Nanobody variants against a bacterial DUF2442 domain-containing protein

The starting design is a 116-residue nanobody with this sequence: EVKLVESGGGLVQPGGSLRLSCAASGSISRLLWVGWYRQTPGKQRDLVADIQSNGNTNYGDSVKGRFTISRDNTKNTVYLQMNSLKPEDTAVYYCYGLNGRGGEYWGQGTQVTVSS

Its target is a bacterial DUF2442 domain-containing protein, possibly just one domain of it: MKEYHTVSAISFTATTMSVQIDGVERVFDLAALSEKLAKASEQERREFEISPAGYGIHWPRIDEDLSVDGLLGVVHAPATQRKTA

In silico complex, binder last:
Amino acid sequence: MKEYHTVSAISFTATTMSVQIDGVERVFDLAALSEKLAKASEQERREFEISPAGYGIHWPRIDEDLSVDGLLGVVHAPATQRKTA
Amino acid sequence: EVKLVESGGGLVQPGGSLRLSCAASGSISRLLWVGWYRQTPGKQRDLVADIQSNGNTNYGDSVKGRFTISRDNTKNTVYLQMNSLKPEDTAVYYCYGLNGRGGEYWGQGTQVTVSS
């Protein structure tokens, strides 16, 4: 049973974000991933916080929260919700 | 807000084919994953297939090689081509969308029945 994720190696190109999740590199197009990150400066993109259990990535200066399950395409049954606040 | 509408379900004989469509009221370019789950009465929803914005796909083990998911961003639509249908494919098929923030959007479902 997997209760957490290991998240590391977050980096950006002009149009993509790369991240390692559980040892696997994942690459995401910023336009689909997050308008806020797509419009953010290089410095704003670098200023992030990874939750201790690896559930989320937060960018304080642009007020963006990404869900690691969202990145992986994992859906939670109808009773599950994730609040960003 | 994104609304998803499925179409293309129906009754088909074993070995037959169906093509499901999922049209979004908002832009699917804002959904990181779009795809299909299916559910039979009394069971959990099972992943059928999904497709990421970059074209990466996942398939449930029971449908690999028989089903193909594709997306057309210009038509704001995702398709599921279902070939070599079996009675165990009988289910309600739900379109879903998932954004990067963990937001989930679900259609109302379309019935697929595979019966001789």

Both chains are numbered sequentially, without an antibody numbering scheme. All structures and binding effects here come from computer modelling, not measurement.

In CDR1, Arg30 forms a salt bridge with target Glu35, Leu32 rests against target Phe28, Leu33 and Leu71, and Trp33 lies along target Gly70 to Gly73. CDR2 meets target Val27 and Phe28. CDR3 reaches target Glu64, Ser67, Gly70 and Gly73, and joins framework Tyr37 and Trp106 around target Val75. Each variant is compared with its parent, the best design so far.

1. With p.Asn99Met in CDR3, the nanobody is far less likely to bind, by the model. Asn99 only grazes target Gly70, yet the methionine variant cannot be placed reliably. The contacts do not explain this, though asparagine may help shape the loop.

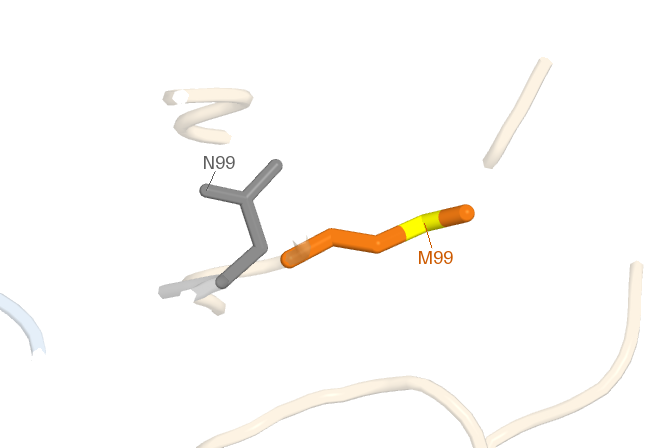
Close-up of p.Asn99Met overlaid on the parent's pose, with no target residue near enough to draw; close-ups show old side chains gray, new ones orange and target residues blue. Each close-up shows one of several predicted models, with close polar atoms joined by dashes; the description keeps to bonds found in a majority of the models.

2. The CDR2 change p.Ser53His improves the modelled interface. Serine merely brushes target Ala32, whereas histidine lies against target Phe28, Asp29 and Ala32 and hydrogen-bonds to the Asp29 backbone. Binder Leu32 also gains target Ala32, while binder Gln52 loses Phe28. A polar ring seems to suit a patch offering both nonpolar surface and exposed backbone. This variant becomes the parent.

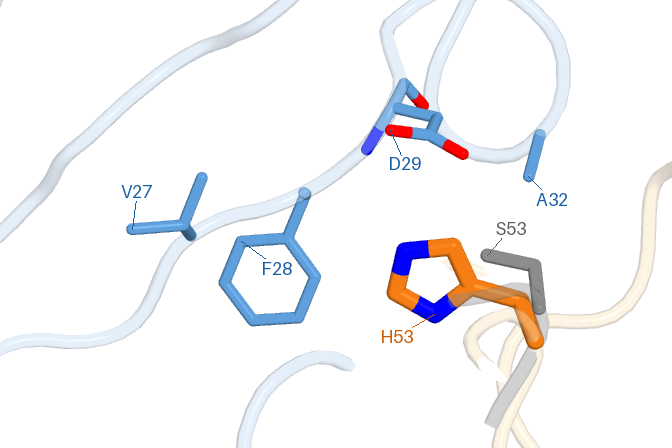
p.Ser53His with target Val27, Phe28, Asp29 and Ala32.

3. Together, p.Gly100Arg, p.Arg101Pro and p.Gly102Asp have a strongly negative predicted effect. In the parent, Gly100 makes a backbone hydrogen bond with target Ser67, Arg101 pairs with target Glu64, and Gly102 skims Ser67. The variant finds no dependable placement. Lost charge pairing, crowding or a stiffer CDR3 could each contribute.

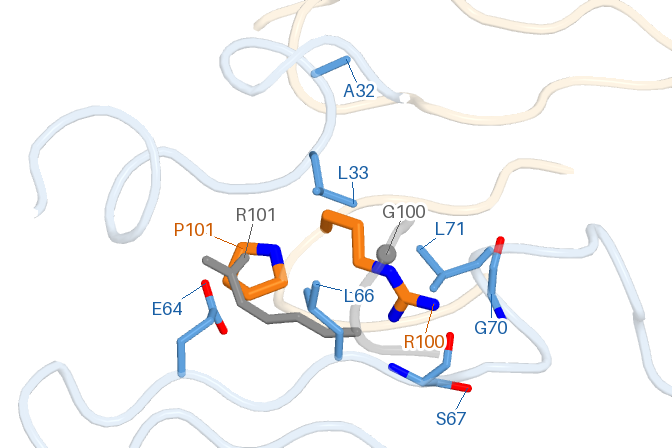
p.Arg101Pro and p.Gly100Arg overlaid on the parent's pose, near target Leu33, Glu64, Leu66 and Ser67.

4. The combination p.His53Ser, p.Asn99Asp and p.Gly100Ser comes out behind in the prediction. Ser53 gives up histidine's packing and hydrogen bond, although binder Gln52 and Asn54 now bond to the target Val27 backbone. Asp99, like asparagine, hardly meets the target. Ser100 keeps the bond to target Ser67 and adds packing and a hydrogen bond at target Leu33. Losing histidine plausibly costs something, given variant 2, but the changes are not separated.

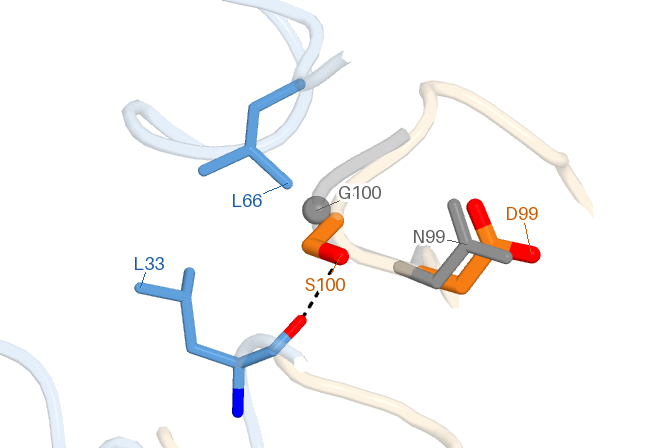
p.Gly100Ser and p.Asn99Asp with target Leu33 and Leu66.

5. The modelled interface deteriorates sharply with p.Trp33Leu in CDR1. Tryptophan hydrogen-bonds to the backbone of target Gly70 and Leu71 and covers Leu72 and Gly73. With leucine, the model settles on no clear arrangement. Hydrophobicity alone appears insufficient here, since leucine has neither a flat ring nor a side-chain hydrogen-bond donor.

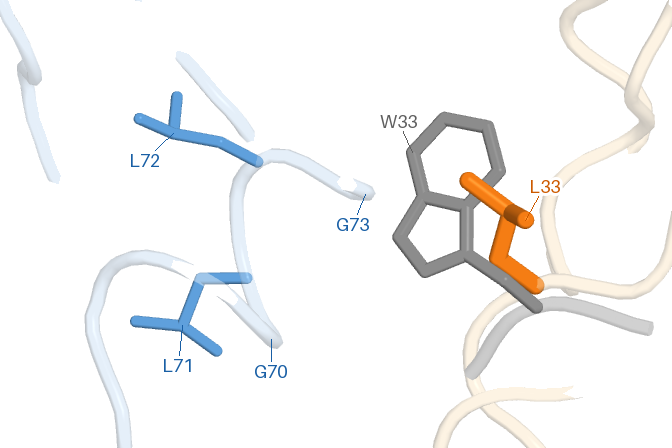
p.Trp33Leu with target Gly70, Leu71, Leu72 and Gly73.

6. A variant carrying p.Leu32Ile, p.Leu98Thr and p.Glu104Ile falls far behind in the prediction. The parent's Leu32 nestles among target Phe28, Ala32, Leu33 and Leu71, and its Leu98 covers target Gly70 and Gly73. Its Glu104 lies against target Val75 and His76, bonding to the latter's backbone. The new complex is too uncertain to read. All the replacements branch near the main chain and may fit poorly, but none can be singled out.

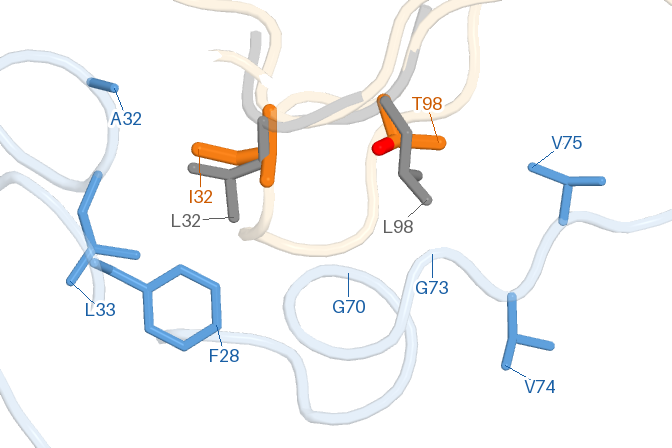
p.Leu32Ile and p.Leu98Thr overlaid on the parent's pose, near target Phe28, Leu33, Gly70 and Gly73.

7. The predicted effect of p.Trp33Pro, p.Leu98Tyr and p.Gly102Leu is heavily negative. No trustworthy complex emerges. Proline removes the ring that bonds to target Gly70 and Leu71, which might suffice given variant 5. Added bulk at binder 98, by target Gly73, or at 102, by target Ser67, may also matter.

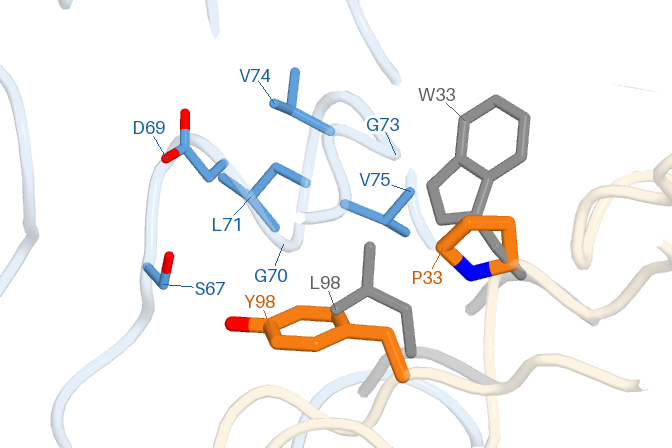
p.Leu98Tyr and p.Trp33Pro overlaid on the parent's pose, near target Gly70, Leu71 and Gly73.

8. Combining p.Trp33Ile, p.His53Ser and p.Arg101Gly makes binding much less likely, by the model. This removes the side chains facing target Gly70 to Gly73, Phe28 to Ala32, and Glu64, respectively. The nanobody's position becomes uncertain, and the share due to each loop is unknown.

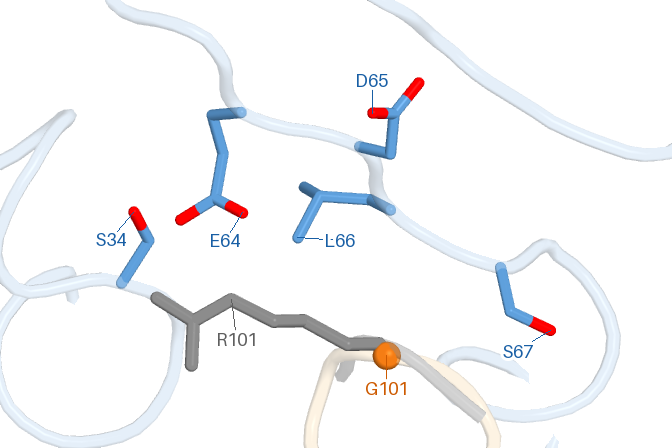
p.Arg101Gly overlaid on the parent's pose, near target Glu64, Asp65, Leu66 and Ser67.

9. With p.Trp33Tyr, the modelled interface holds about level. Tyrosine loses the hydrogen bond to target Gly70 but keeps the one to Leu71, and rests against Leu71, Leu72 and Gly73. Another aromatic donor can apparently do tryptophan's job. The parent is retained.

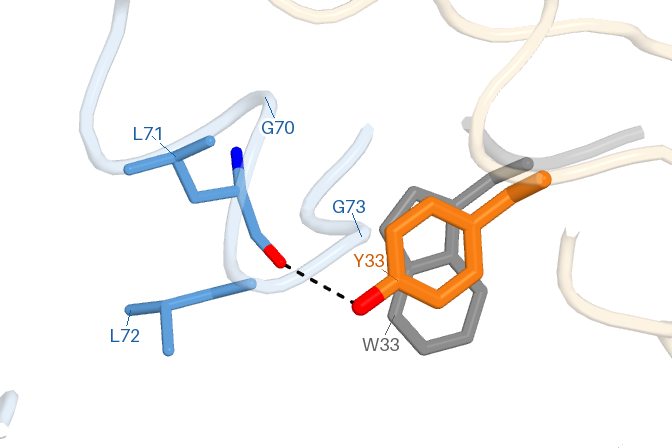
p.Trp33Tyr with target Gly70, Leu71, Leu72 and Gly73.

10. The predicted effect of p.Ser29Ala in CDR1 is neutral. Either side chain only skirts target Ala31 and Ala32, so the hydroxyl seems dispensable. Framework Arg45 loses its contacts with target Ala77 at no evident cost. The change is not kept.

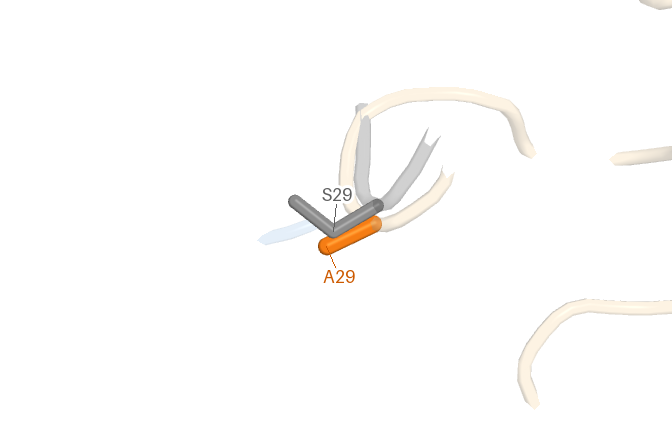
p.Ser29Ala, with no target residue near enough to draw.

11. The set p.Ser29Thr, p.Arg30Tyr and p.Glu104Asp comes out far behind in the prediction. Binder positions 29 and 30 touch the target only lightly before and after; Arg30 shows no salt bridge in this parent. Asp104 loses glutamate's packing against target Val75 and His76 and its bond to the His76 backbone, and binder Arg45 leaves target Ala77. Aspartate may simply be too short, though it is not tested alone.

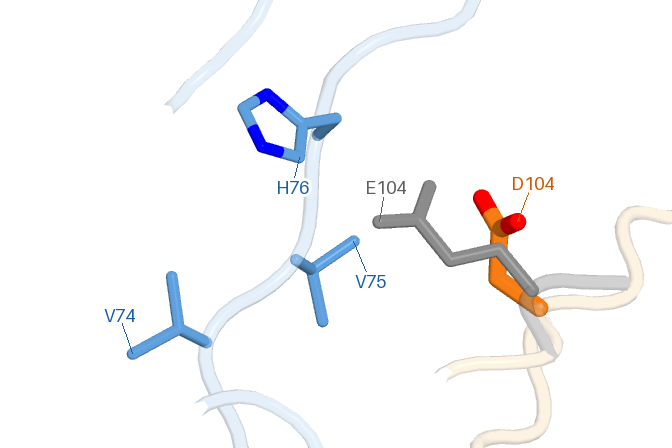
p.Glu104Asp with target Val74, Val75 and His76.

12. Introducing p.Gly100Ile makes the modelled interface deteriorate severely. Glycine's backbone bonds to that of target Ser67, while the isoleucine variant has no reliable docking position. A bulky, branched side chain probably cannot be accommodated where CDR3 runs so close to the target.

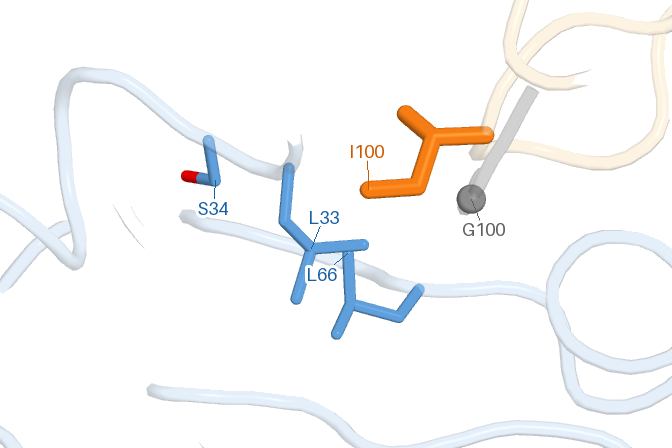
p.Gly100Ile with target Leu33, Ser34 and Leu66.

13. Together, p.Ser29Ala, p.Trp33Tyr and p.Gly103Asn come out ahead in the prediction. Ala29 and Tyr33 behave as they do singly, when each is neutral, and binder position 103 makes no lasting target contact as either residue. Binder Arg101 moves near the like-charged target Lys36, and Arg45 loses its bond to target Ala77. These contacts do not account for the gain, which could reflect Asn103 shaping CDR3 or the changes acting jointly. All three carry forward into the new parent.

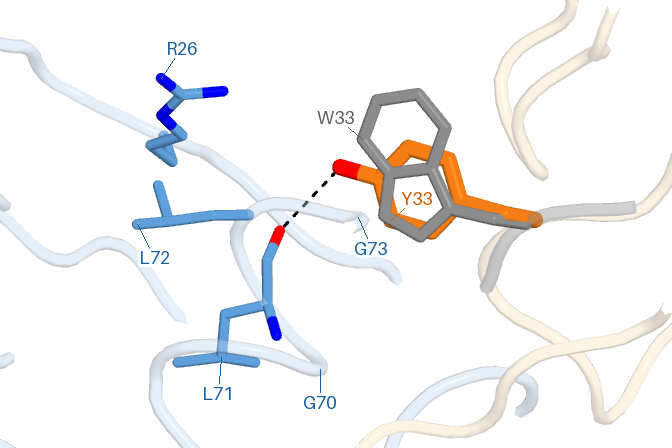
p.Trp33Tyr in the combined variant, with target Arg26 and Gly70 to Gly73.

14. With p.Tyr33Ile, binding is far less likely, by the model. Of tyrosine's partners, isoleucine keeps only target Gly73, losing the packing against Leu71 and Leu72 and the Leu71 hydrogen bond. Binder His53 also loses its bond to target Asp29. As with leucine, an aliphatic side chain seems unable to replace a hydrogen-bonding ring.

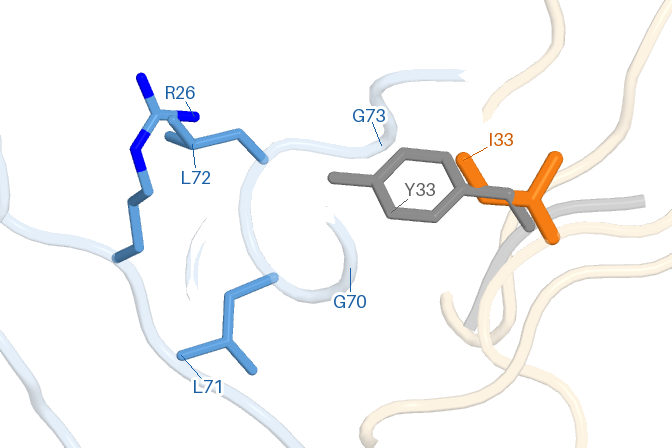
p.Tyr33Ile with target Arg26 and Gly70 to Gly73.

15. The change p.Gly100Ala leaves the modelled interface essentially unchanged. Alanine preserves the backbone bond to target Ser67 and adds contact with target Leu33. There seems to be room for a methyl group, but no clear benefit, and the parent keeps glycine.

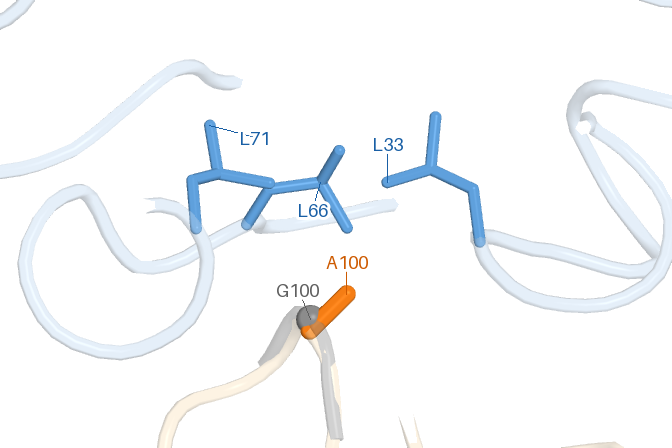
p.Gly100Ala with target Leu33, Leu66 and Leu71.

16. For p.His53Glu, the predicted effect is strongly negative. Histidine lies against target Phe28, Asp29 and Ala32, whereas the glutamate variant cannot be positioned with confidence. Serine also lacks a ring yet yields a placed complex, so repulsion from target Asp29 is a plausible added penalty.

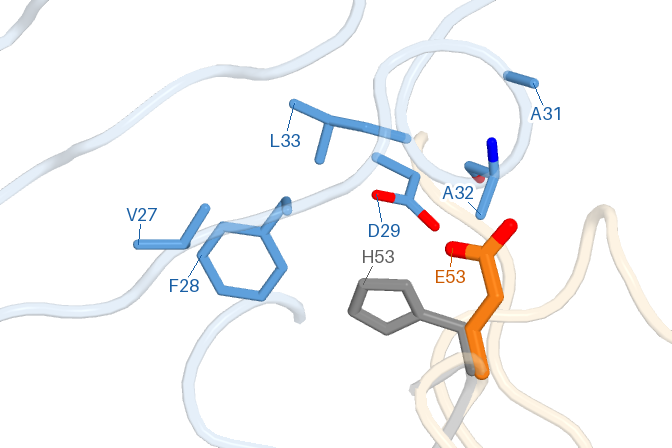
p.His53Glu overlaid on the parent's pose, near target Phe28, Asp29 and Ala32.

The best design is variant 13, carrying p.Ser29Ala, p.Trp33Tyr, p.Ser53His and p.Gly103Asn. It comes out far ahead of the start in the prediction, with a moderately confident interface.

Its sequence is: EVKLVESGGGLVQPGGSLRLSCAASGSIARLLYVGWYRQTPGKQRDLVADIQHNGNTNYGDSVKGRFTISRDNTKNTVYLQMNSLKPEDTAVYYCYGLNGRGNEYWGQGTQVTVSS

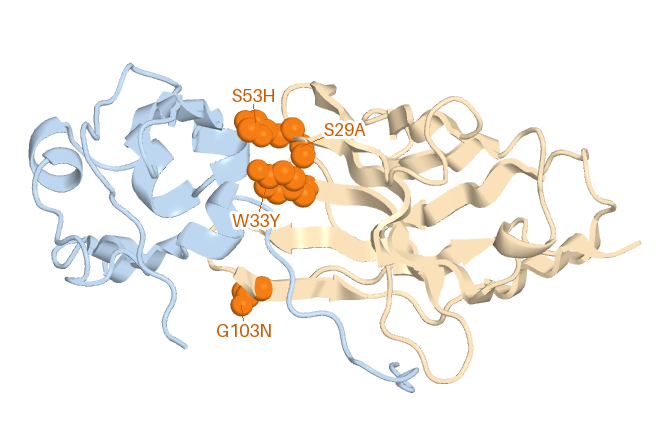
The whole final complex, with the target pale blue, the binder pale orange and side chains differing from the start as orange spheres.

For this target, the predictions favor an aromatic hydrogen-bond donor, tryptophan or tyrosine, at binder position 33, against target Leu71 to Gly73. They favor histidine at binder 53, beside target Phe28 and Asp29, and glycine or alanine at binder 100, where the backbone meets target Ser67. Asn99 is best retained, and Asn103 belongs to the best combination, both for unclear reasons.

The final model also uses nonpolar Leu32 against target Phe28 and Leu71, Leu98 over target Gly70 and Gly73, and Tyr37, Tyr96 and the long Glu104 side chain around target Val75. Binder Arg30 and Arg101 pair with target Glu35 and Glu64. None of these is changed alone, so their individual requirements are less certain. The predictions argue against leucine or isoleucine at binder 33, glutamate at 53, methionine at 99 and branched bulk at 100.